Target, an antibiotic biosynthesis monooxygenase from Methylobacteriaceae, possibly one domain of it: MKSNTRKQVEAEIIRTMAEAQDAGLGDGIEAARRAFPGVPDVVLYECWTNLDTQRTEAWWQTIERTIDVEVIRSALQATGQTPT
Starting binder, a nanobody, numbered sequentially along the chain: QVKLQQSGGGLVQPGGSLRLSCAASESISSAKGVGWYRQAPGNQRELVATILRSGSIFYADSVKGRFTISRDNAKNTVYLQMNNLEPGDTAVYYCNLRKRILGRPSAEYWGQGTQVTVSS

The two are predicted to dock like this:
Amino acid sequence: MKSNTRKQVEAEIIRTMAEAQDAGLGDGIEAARRAFPGVPDVVLYECWTNLDTQRTEAWWQTIERTIDVEVIRSALQATGQTPT
Amino acid sequence: QVKLQQSGGGLVQPGGSLRLSCAASESISSAKGVGWYRQAPGNQRELVATILRSGSIFYADSVKGRFTISRDNAKNTVYLQMNNLEPGDTAVYYCNLRKRILGRPSAEYWGQGTQVTVSS
């Protein structure tokens, strides 16, 4: 079981990576290294993989929600066009 | 389905060098990451080195300065150059590839493993 302090630091690393990604600054690894210079590479990589998993899952749920707008989907199928 | 063909490995004396190769059946240039893990008997599989699509590289502290990961995108191959080998490097080494697949968060693919033995 991770300590609250470890969980807090890992959350800050992930937030730093996420903010850099949202700003179009690549994968966020350099931003995290600058902000947390004493963190071992294995921890940074684990944080990155956790963020990547979270964002992939959120993206997938967004796709599922979009597909589940079934009324709109059905109407668009009748026209043969994809949603805009 | 990505297939990973590993080569290299074997028995070497302390201080020796080996180069591991892992050829992928699909393009590695679009993979999220490719790399190497190892597992000694009785231990958990641990990261050795990985290189991300962006070019960012990670090494376990125990191998920094001795091991070098590289890739050749044209050959769909990732390499691990292992120098100054120590008995503690004895393990089965696995090639790993992380890939986004449609409809799934991500997928990991593993090679069959190759034994590296550093005899004292």

All structures and binding effects described here were computed; none was measured in the laboratory.

The site was mostly helical, with D27 in a loop beside it. It mixed aromatics (Y45, W48, W59, W60) with acids (D27, D41, D52) and two arginines (R33, R55). In the starting design, binder K32 formed a salt bridge with target D52, and K64 formed one with D41. L47, T50 and F58 packed against Y45, while L52 covered W48. S54 and S56 both hydrogen-bonded to D27. From CDR3, R98 packed against T49 and P105 against T56. This was the first working design.

**Trial 1: T50->R + L52->F**

The T50->R + L52->F mutant was predicted to bind the target less avidly than the working design. Both positions are in CDR2, where T50 had packed on target Y45 and L52 on W48. Neither new side chain was placed with confidence. Both are bulkier than the originals, so crowding may have contributed, but the pair was not separated. T50 and L52 stayed.

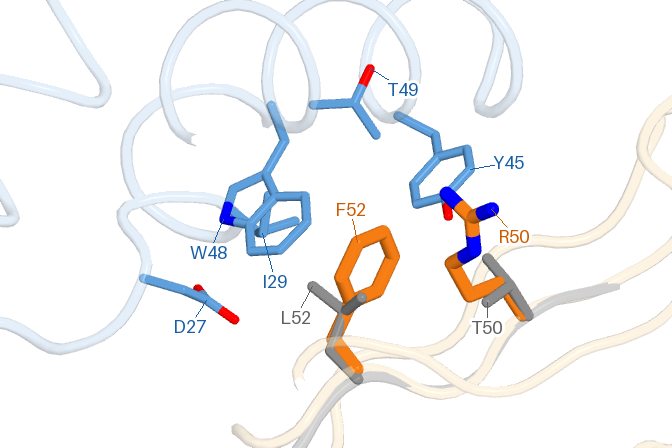
T50->R + L52->F, with the variant laid onto the earlier pose, near target D27, I29, Y45, W48 and T49; old side chains are gray, new ones orange and target residues blue. The close-ups each come from a single predicted structure, whose polar contacts are dashed; the text goes by what most predictions agree on, which may be fewer bonds.

**Trial 2: S54->F**

Predicted outcome of S54->F: it left the complex with the target essentially unchanged. S54, in CDR2, had hydrogen-bonded to target D27. Phenylalanine cannot do that through its side chain, but it packed on neighboring G26 instead, which may have offset the loss. S54 stayed in the working design.

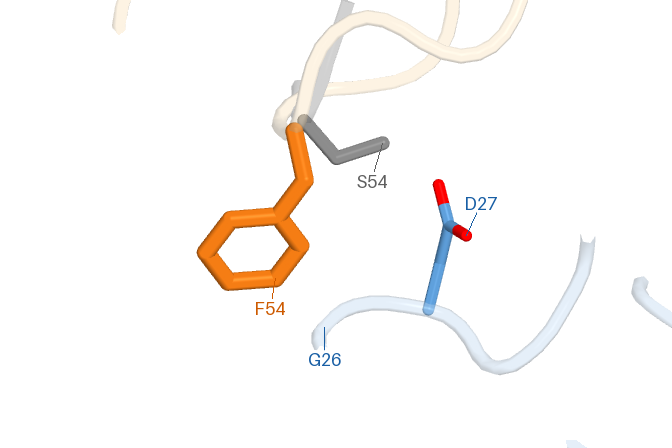
S54->F near target G26 and D27.

**Trial 3: Y59->W + R100->L**

With Y59->W + R100->L introduced, the predicted affinity of the binder for the target held about steady. In CDR2, the backbone of residue 59 hydrogen-bonded to target D41 both before and after, so changing its side chain probably mattered little. In CDR3, R100 had only grazed D52 and T56, and L100 made no lasting contact. Neither substitution was kept.

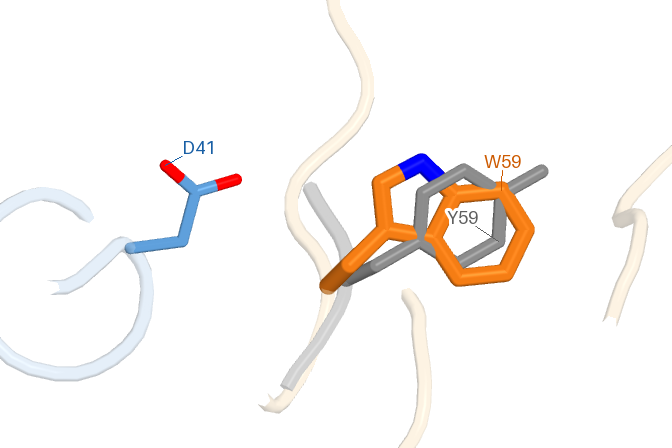
Y59->W near target D41, with the old binder laid onto the new pose.

**Trial 4: G33->E**

The read on G33->E: probably a gain in affinity, by the prediction. G33, in CDR1, had made no steady contact with the target. E33 hydrogen-bonded to target Y45 and packed against it, contacts that glycine has no side chain to make. They came as K32 lost its packing on D52 and R98 its packing on T49, yet the balance was favorable. E33 joined the working design.

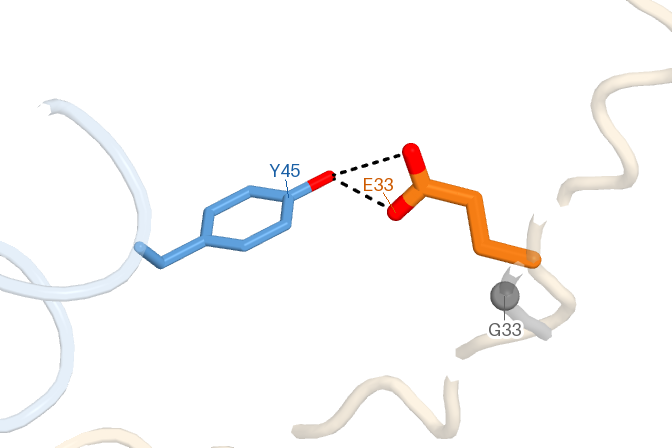
G33->E near target Y45.

**Trial 5: S56->D**

S56->D made predicted binding far weaker. S56, in CDR2, had hydrogen-bonded to target D27, and the model could not settle where D56 should sit. Placing a second negative charge near D27 was probably unfavorable in this pose. S56 stayed.

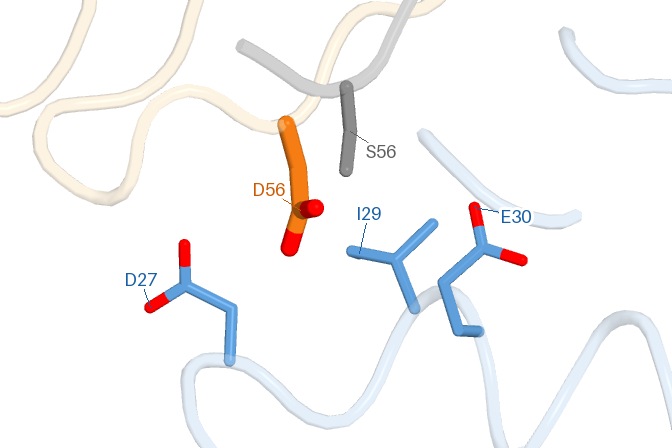
S56->D near target D27, I29 and E30.

**Trial 6: S54->F**

The S54->F mutant, now tested alongside E33, was predicted to bind the target far less avidly than the working design. The hydrogen bond from S54 to target D27 was gone, and this time F54 found no reliable position. Losing a polar partner for D27 may have hurt, but the contacts do not show why the same substitution had been neutral before E33 arrived. S54 stayed.

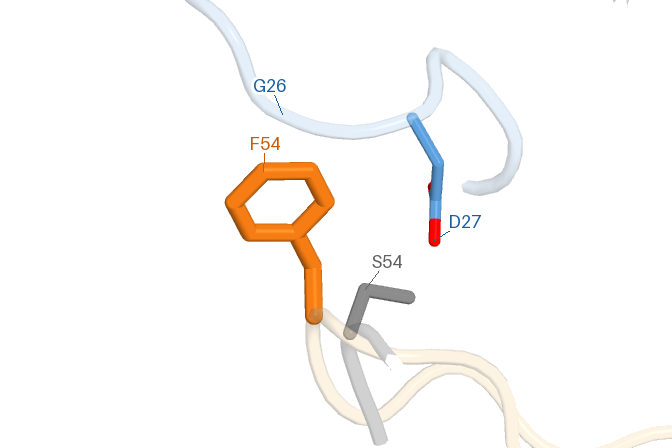
S54->F near target G26 and D27.

**Trial 7: S54->F + G103->W**

Predicted outcome of S54->F + G103->W: it strongly destabilized the complex with the target. Phenylalanine again replaced the serine that bonded to target D27. In CDR3, G103 had lightly touched W60, and the much larger tryptophan had no dependable placement there. S54->F alone had already been predicted to cost a great deal on this working design, so any separate effect of W103 is unknown. Both original residues stayed.

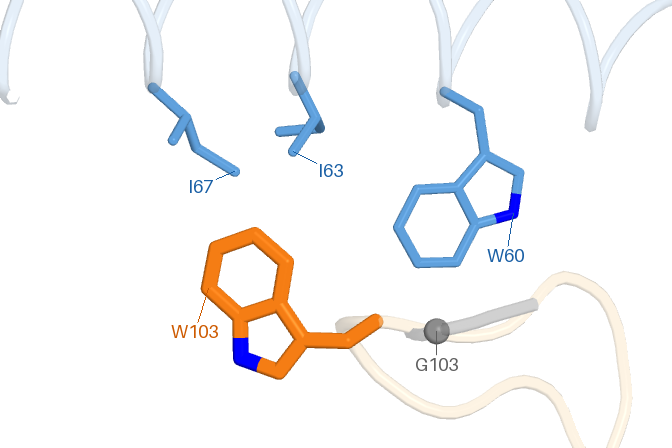
G103->W near target W60, I63 and I67.

**Trial 8: S54->F + S56->D**

With S54->F + S56->D introduced, the predicted affinity of the binder for the target fell sharply. These substitutions removed both serine hydrogen bonds to target D27, and neither replacement was modelled with confidence. Each had fared just as poorly alone, and a greasy ring beside an added negative charge probably gave D27 no suitable partner. Both serines stayed.

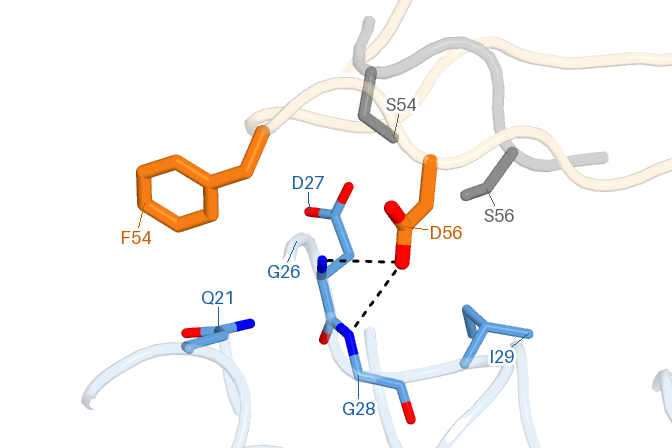
S56->D + S54->F near target Q21, G26, D27, G28 and I29.

**Trial 9: L52->M + S56->D**

The read on L52->M + S56->D: probably a gain in affinity, again by prediction. The binder shifted on the target. M52 packed on I29, Y45 and W48, where L52 had covered only W48, and D56 formed a salt bridge with R33 in place of the serine's bond to D27. R98 also gained a salt bridge with D52. In exchange, S54 lost its hydrogen bond to D27, and the backbone of I57 lost its bond to R33. An acid paired with R33 is plausibly better placed than one facing D27, but L52->M was never tested alone, so the gain belongs to the pair. M52 and D56 joined E33 in the working design.

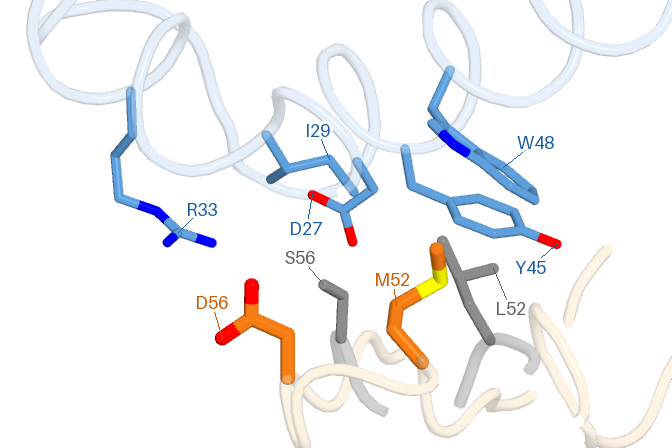
L52->M + S56->D near target D27, I29, R33, Y45 and W48.

**Trial 10: D56->T + Y59->R**

D56->T + Y59->R made predicted binding far weaker. D56 had held target R33 in a salt bridge, which uncharged threonine cannot form. Y59 by now only brushed V42, and R59, like T56, had no trustworthy placement. Loss of the charge pair probably contributed, though the two substitutions were not separated. D56 and Y59 stayed.

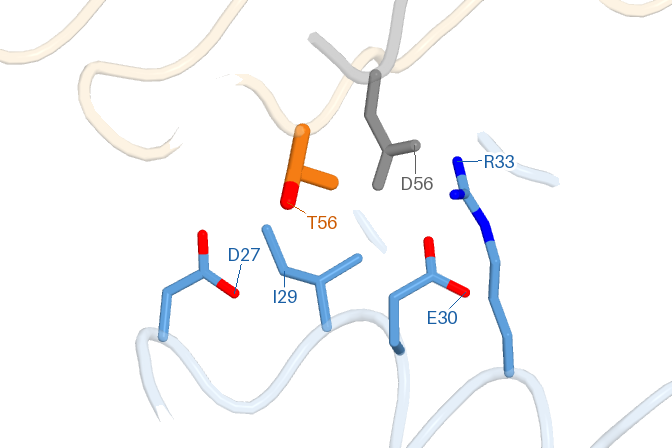
D56->T near target D27, I29, E30 and R33.

**Trial 11: G103->R + S106->R**

The G103->R + S106->R mutant was predicted to bind the target far less avidly than the working design. In CDR3, G103 had sat lightly against target W59, while S106 had hydrogen-bonded to D52. Neither arginine settled into a clear pose. Two long side chains in place of two small ones may simply have been too bulky, with the blame unassigned between them. G103 and S106 stayed.

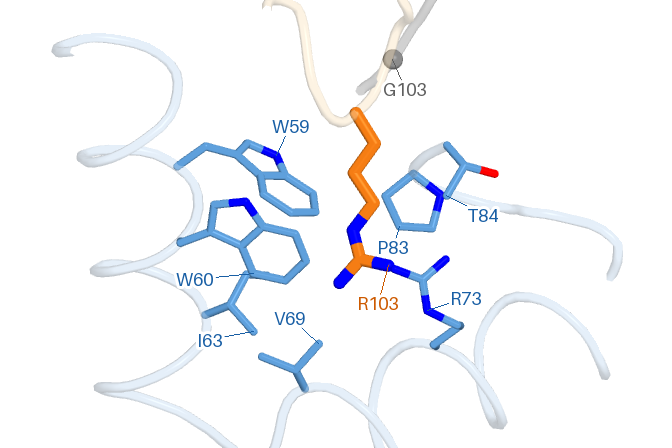
G103->R, with the variant laid onto the earlier pose, near target W59, W60, I63, V69, R73, P83 and T84.

**Trial 12: E33->D**

Predicted outcome of E33->D: it strongly destabilized the complex with the target. D33 kept the hydrogen bond to target Y45 and the packing on Y45 and W48. Elsewhere, M52 gained contact with D27, but R98 exchanged its salt bridge with D52 for a hydrogen bond to Y45. Aspartate is one carbon shorter than glutamate, and losing that charge pair may explain part of the drop; the contacts at position 33 itself do not. E33 stayed.

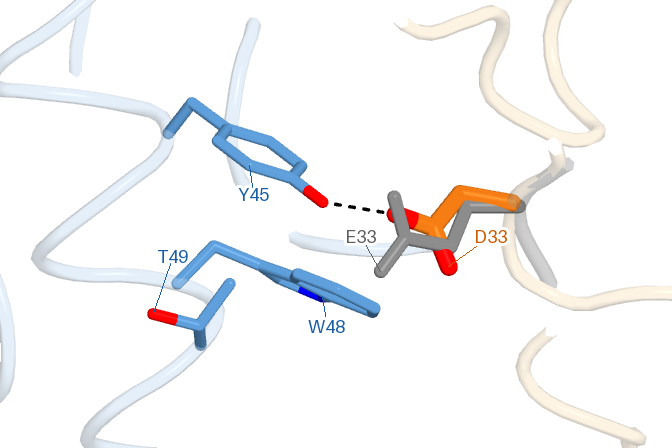
E33->D near target Y45, W48 and T49.

**Trial 13: S106->V**

With S106->V introduced, the predicted affinity of the binder for the target fell sharply. S106 had hydrogen-bonded to target D52. Valine is similarly compact but nonpolar, so its side chain cannot replace that bond, and its placement was uncertain. The lost polarity probably mattered. S106 stayed.

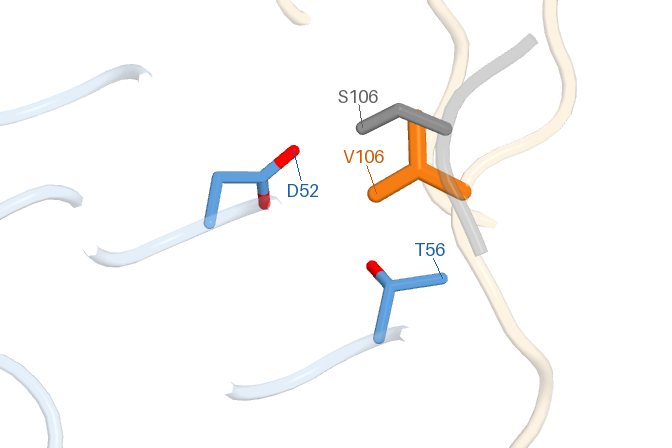
S106->V near target D52 and T56.

**Trial 14: E33->V + S54->I**

The read on E33->V + S54->I: probably a large loss in affinity, as predicted. E33 had bonded to target Y45 and packed on Y45 and W48; S54 now only skimmed D27. Neither replacement had a well-defined position. Valine cannot make glutamate's side-chain hydrogen bond, a likely part of the cost, but I54 could have contributed too. E33 and S54 stayed.

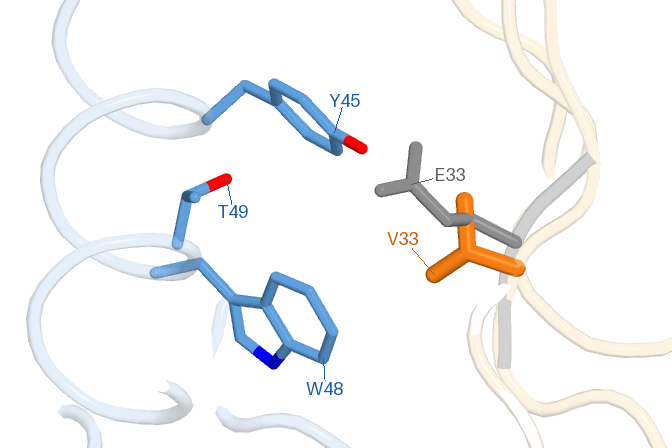
E33->V near target Y45, W48 and T49.

**Trial 15: R104->P**

R104->P made predicted binding far weaker. R104, in CDR3, had made no steady contact with the target, and P104 could not be placed reliably, so the contacts do not explain the size of the loss. Proline's rigidity may have disturbed the loop. R104 stayed.

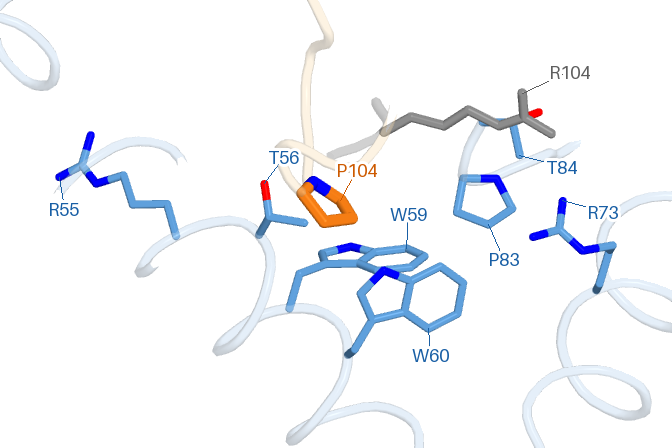
R104->P, with the variant laid onto the earlier pose, near target R55, T56, W59, W60, R73, P83 and T84.

**Trial 16: S54->H + F58->V**

The S54->H + F58->V mutant was predicted to bind the target far less avidly than the working design. F58, in CDR2, had packed on target I29, D41 and Y45, while S54 only skirted D27. Neither new side chain had a settled position. Valine offers much less surface than phenylalanine, which may have weakened the packing, though H54 cannot be ruled out as a cause. S54 and F58 stayed.

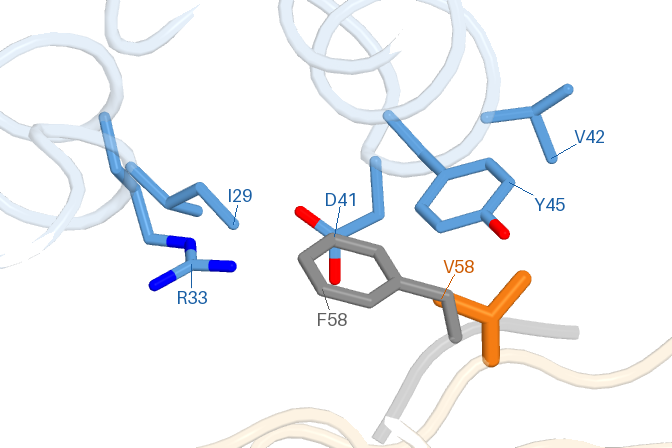
F58->V near target I29, R33, D41, V42 and Y45.

**Trial 17: K99->R + L102->G**

Predicted outcome of K99->R + L102->G: it stabilized the complex with the target. Neither CDR3 position touched the target steadily before or after. Nearby, however, the backbone of G103 gained a hydrogen bond to W59, and P105 gained packing on R55. Glycine's flexibility at 102 may have helped the loop settle, but the two substitutions were not tested apart. R99 and G102 joined the working design.

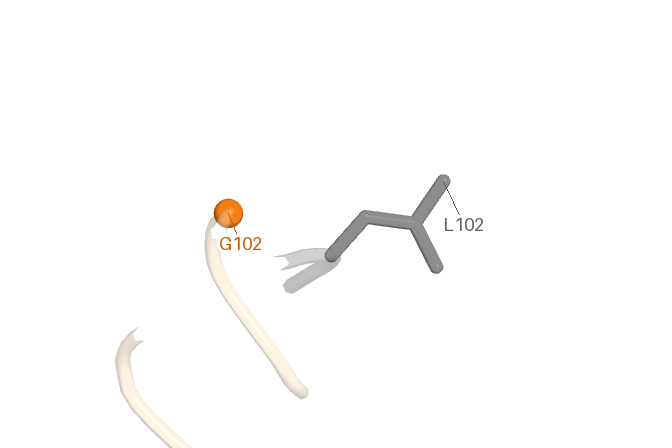
L102->G, with no target residue close enough to be drawn.

**Trial 18: F58->N + P105->L**

With F58->N + P105->L introduced, the predicted affinity of the binder for the target fell sharply. F58 had packed on target I29, D41 and Y45, and P105 on R55, T56 and W59. Neither replacement was confidently positioned. Small, polar asparagine is a poor substitute for an aromatic ring, a probable contributor, but L105 was not tested separately. F58 and P105 stayed.

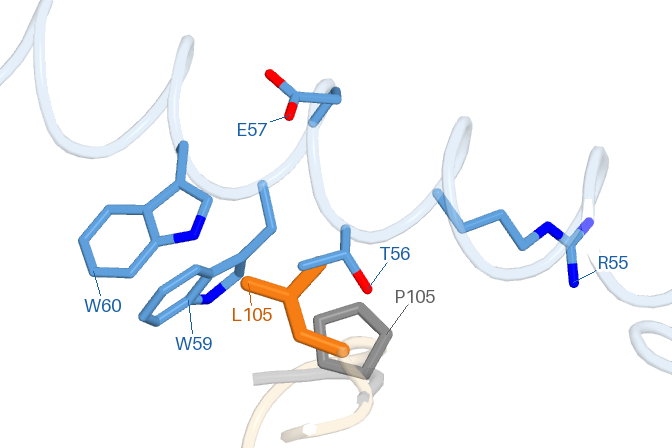
P105->L, with the variant laid onto the earlier pose, near target R55, T56, E57, W59 and W60.

**The final design**

The best design was the one reached in trial 17, carrying G33->E, L52->M, S56->D, K99->R and L102->G. It was predicted to bind far more strongly than the starting binder, with a confidently modelled interface.

Final binder: QVKLQQSGGGLVQPGGSLRLSCAASESISSAKEVGWYRQAPGNQRELVATIMRSGDIFYADSVKGRFTISRDNAKNTVYLQMNNLEPGDTAVYYCNLRRRIGGRPSAEYWGQGTQVTVSS

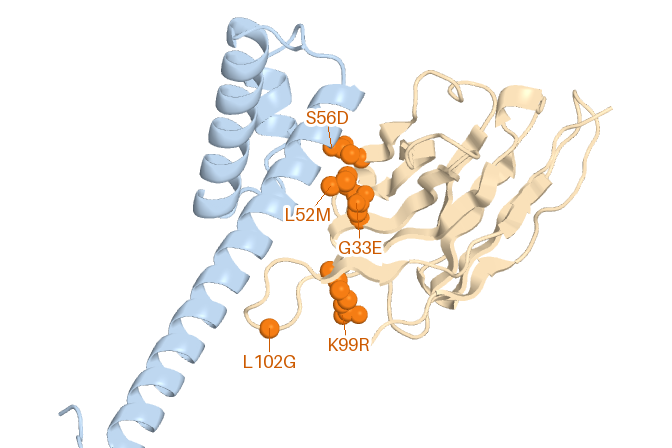
The whole final complex, with the target in pale blue, the binder in pale orange and the side chains that differ from the start as orange spheres.

**What this target wants from a binder**

The predictions favor matching charges around an aromatic center. Basic side chains at 32 and 98 suited target D52, and both paired with it in the final design. At 56, an acid appeared useful when it could reach R33, as it did alongside M52; without M52, the same acid was predicted to be very costly.

At 33, glutamate was favored for its hydrogen bond to Y45 and its packing on Y45 and W48. Aspartate is a poor stand-in, and valine looked unpromising, though it was tried only with S54->I. At 52, a long, flexible, nonpolar side chain such as methionine fits the surface formed by D27, I29, Y45 and W48, although its benefit was never isolated from D56. Phenylalanine at 58 seems worth keeping against I29, D41 and Y45; valine and asparagine both coincided with large predicted losses, each alongside another substitution.

In CDR3, the predictions favor a small, polar residue at 106, where serine bonded to D52 and T56. They also favor keeping G103, whose backbone bonded to W59, and P105, which packed on R55, T56 and W59, though substitutions at those two were tested only in combination. R104 lay against W59 and W60 in the final design, and proline there should be avoided.

Position 54 is best left as serine: phenylalanine was neutral at first but costly once E33 was present, and isoleucine and histidine appeared only in losing pairs. Position 59 tolerated tryptophan in an early pair, while arginine there remains doubtful. Above all, a substitution should be judged on the current design, because S54->F and S56->D both changed in predicted value with their surroundings.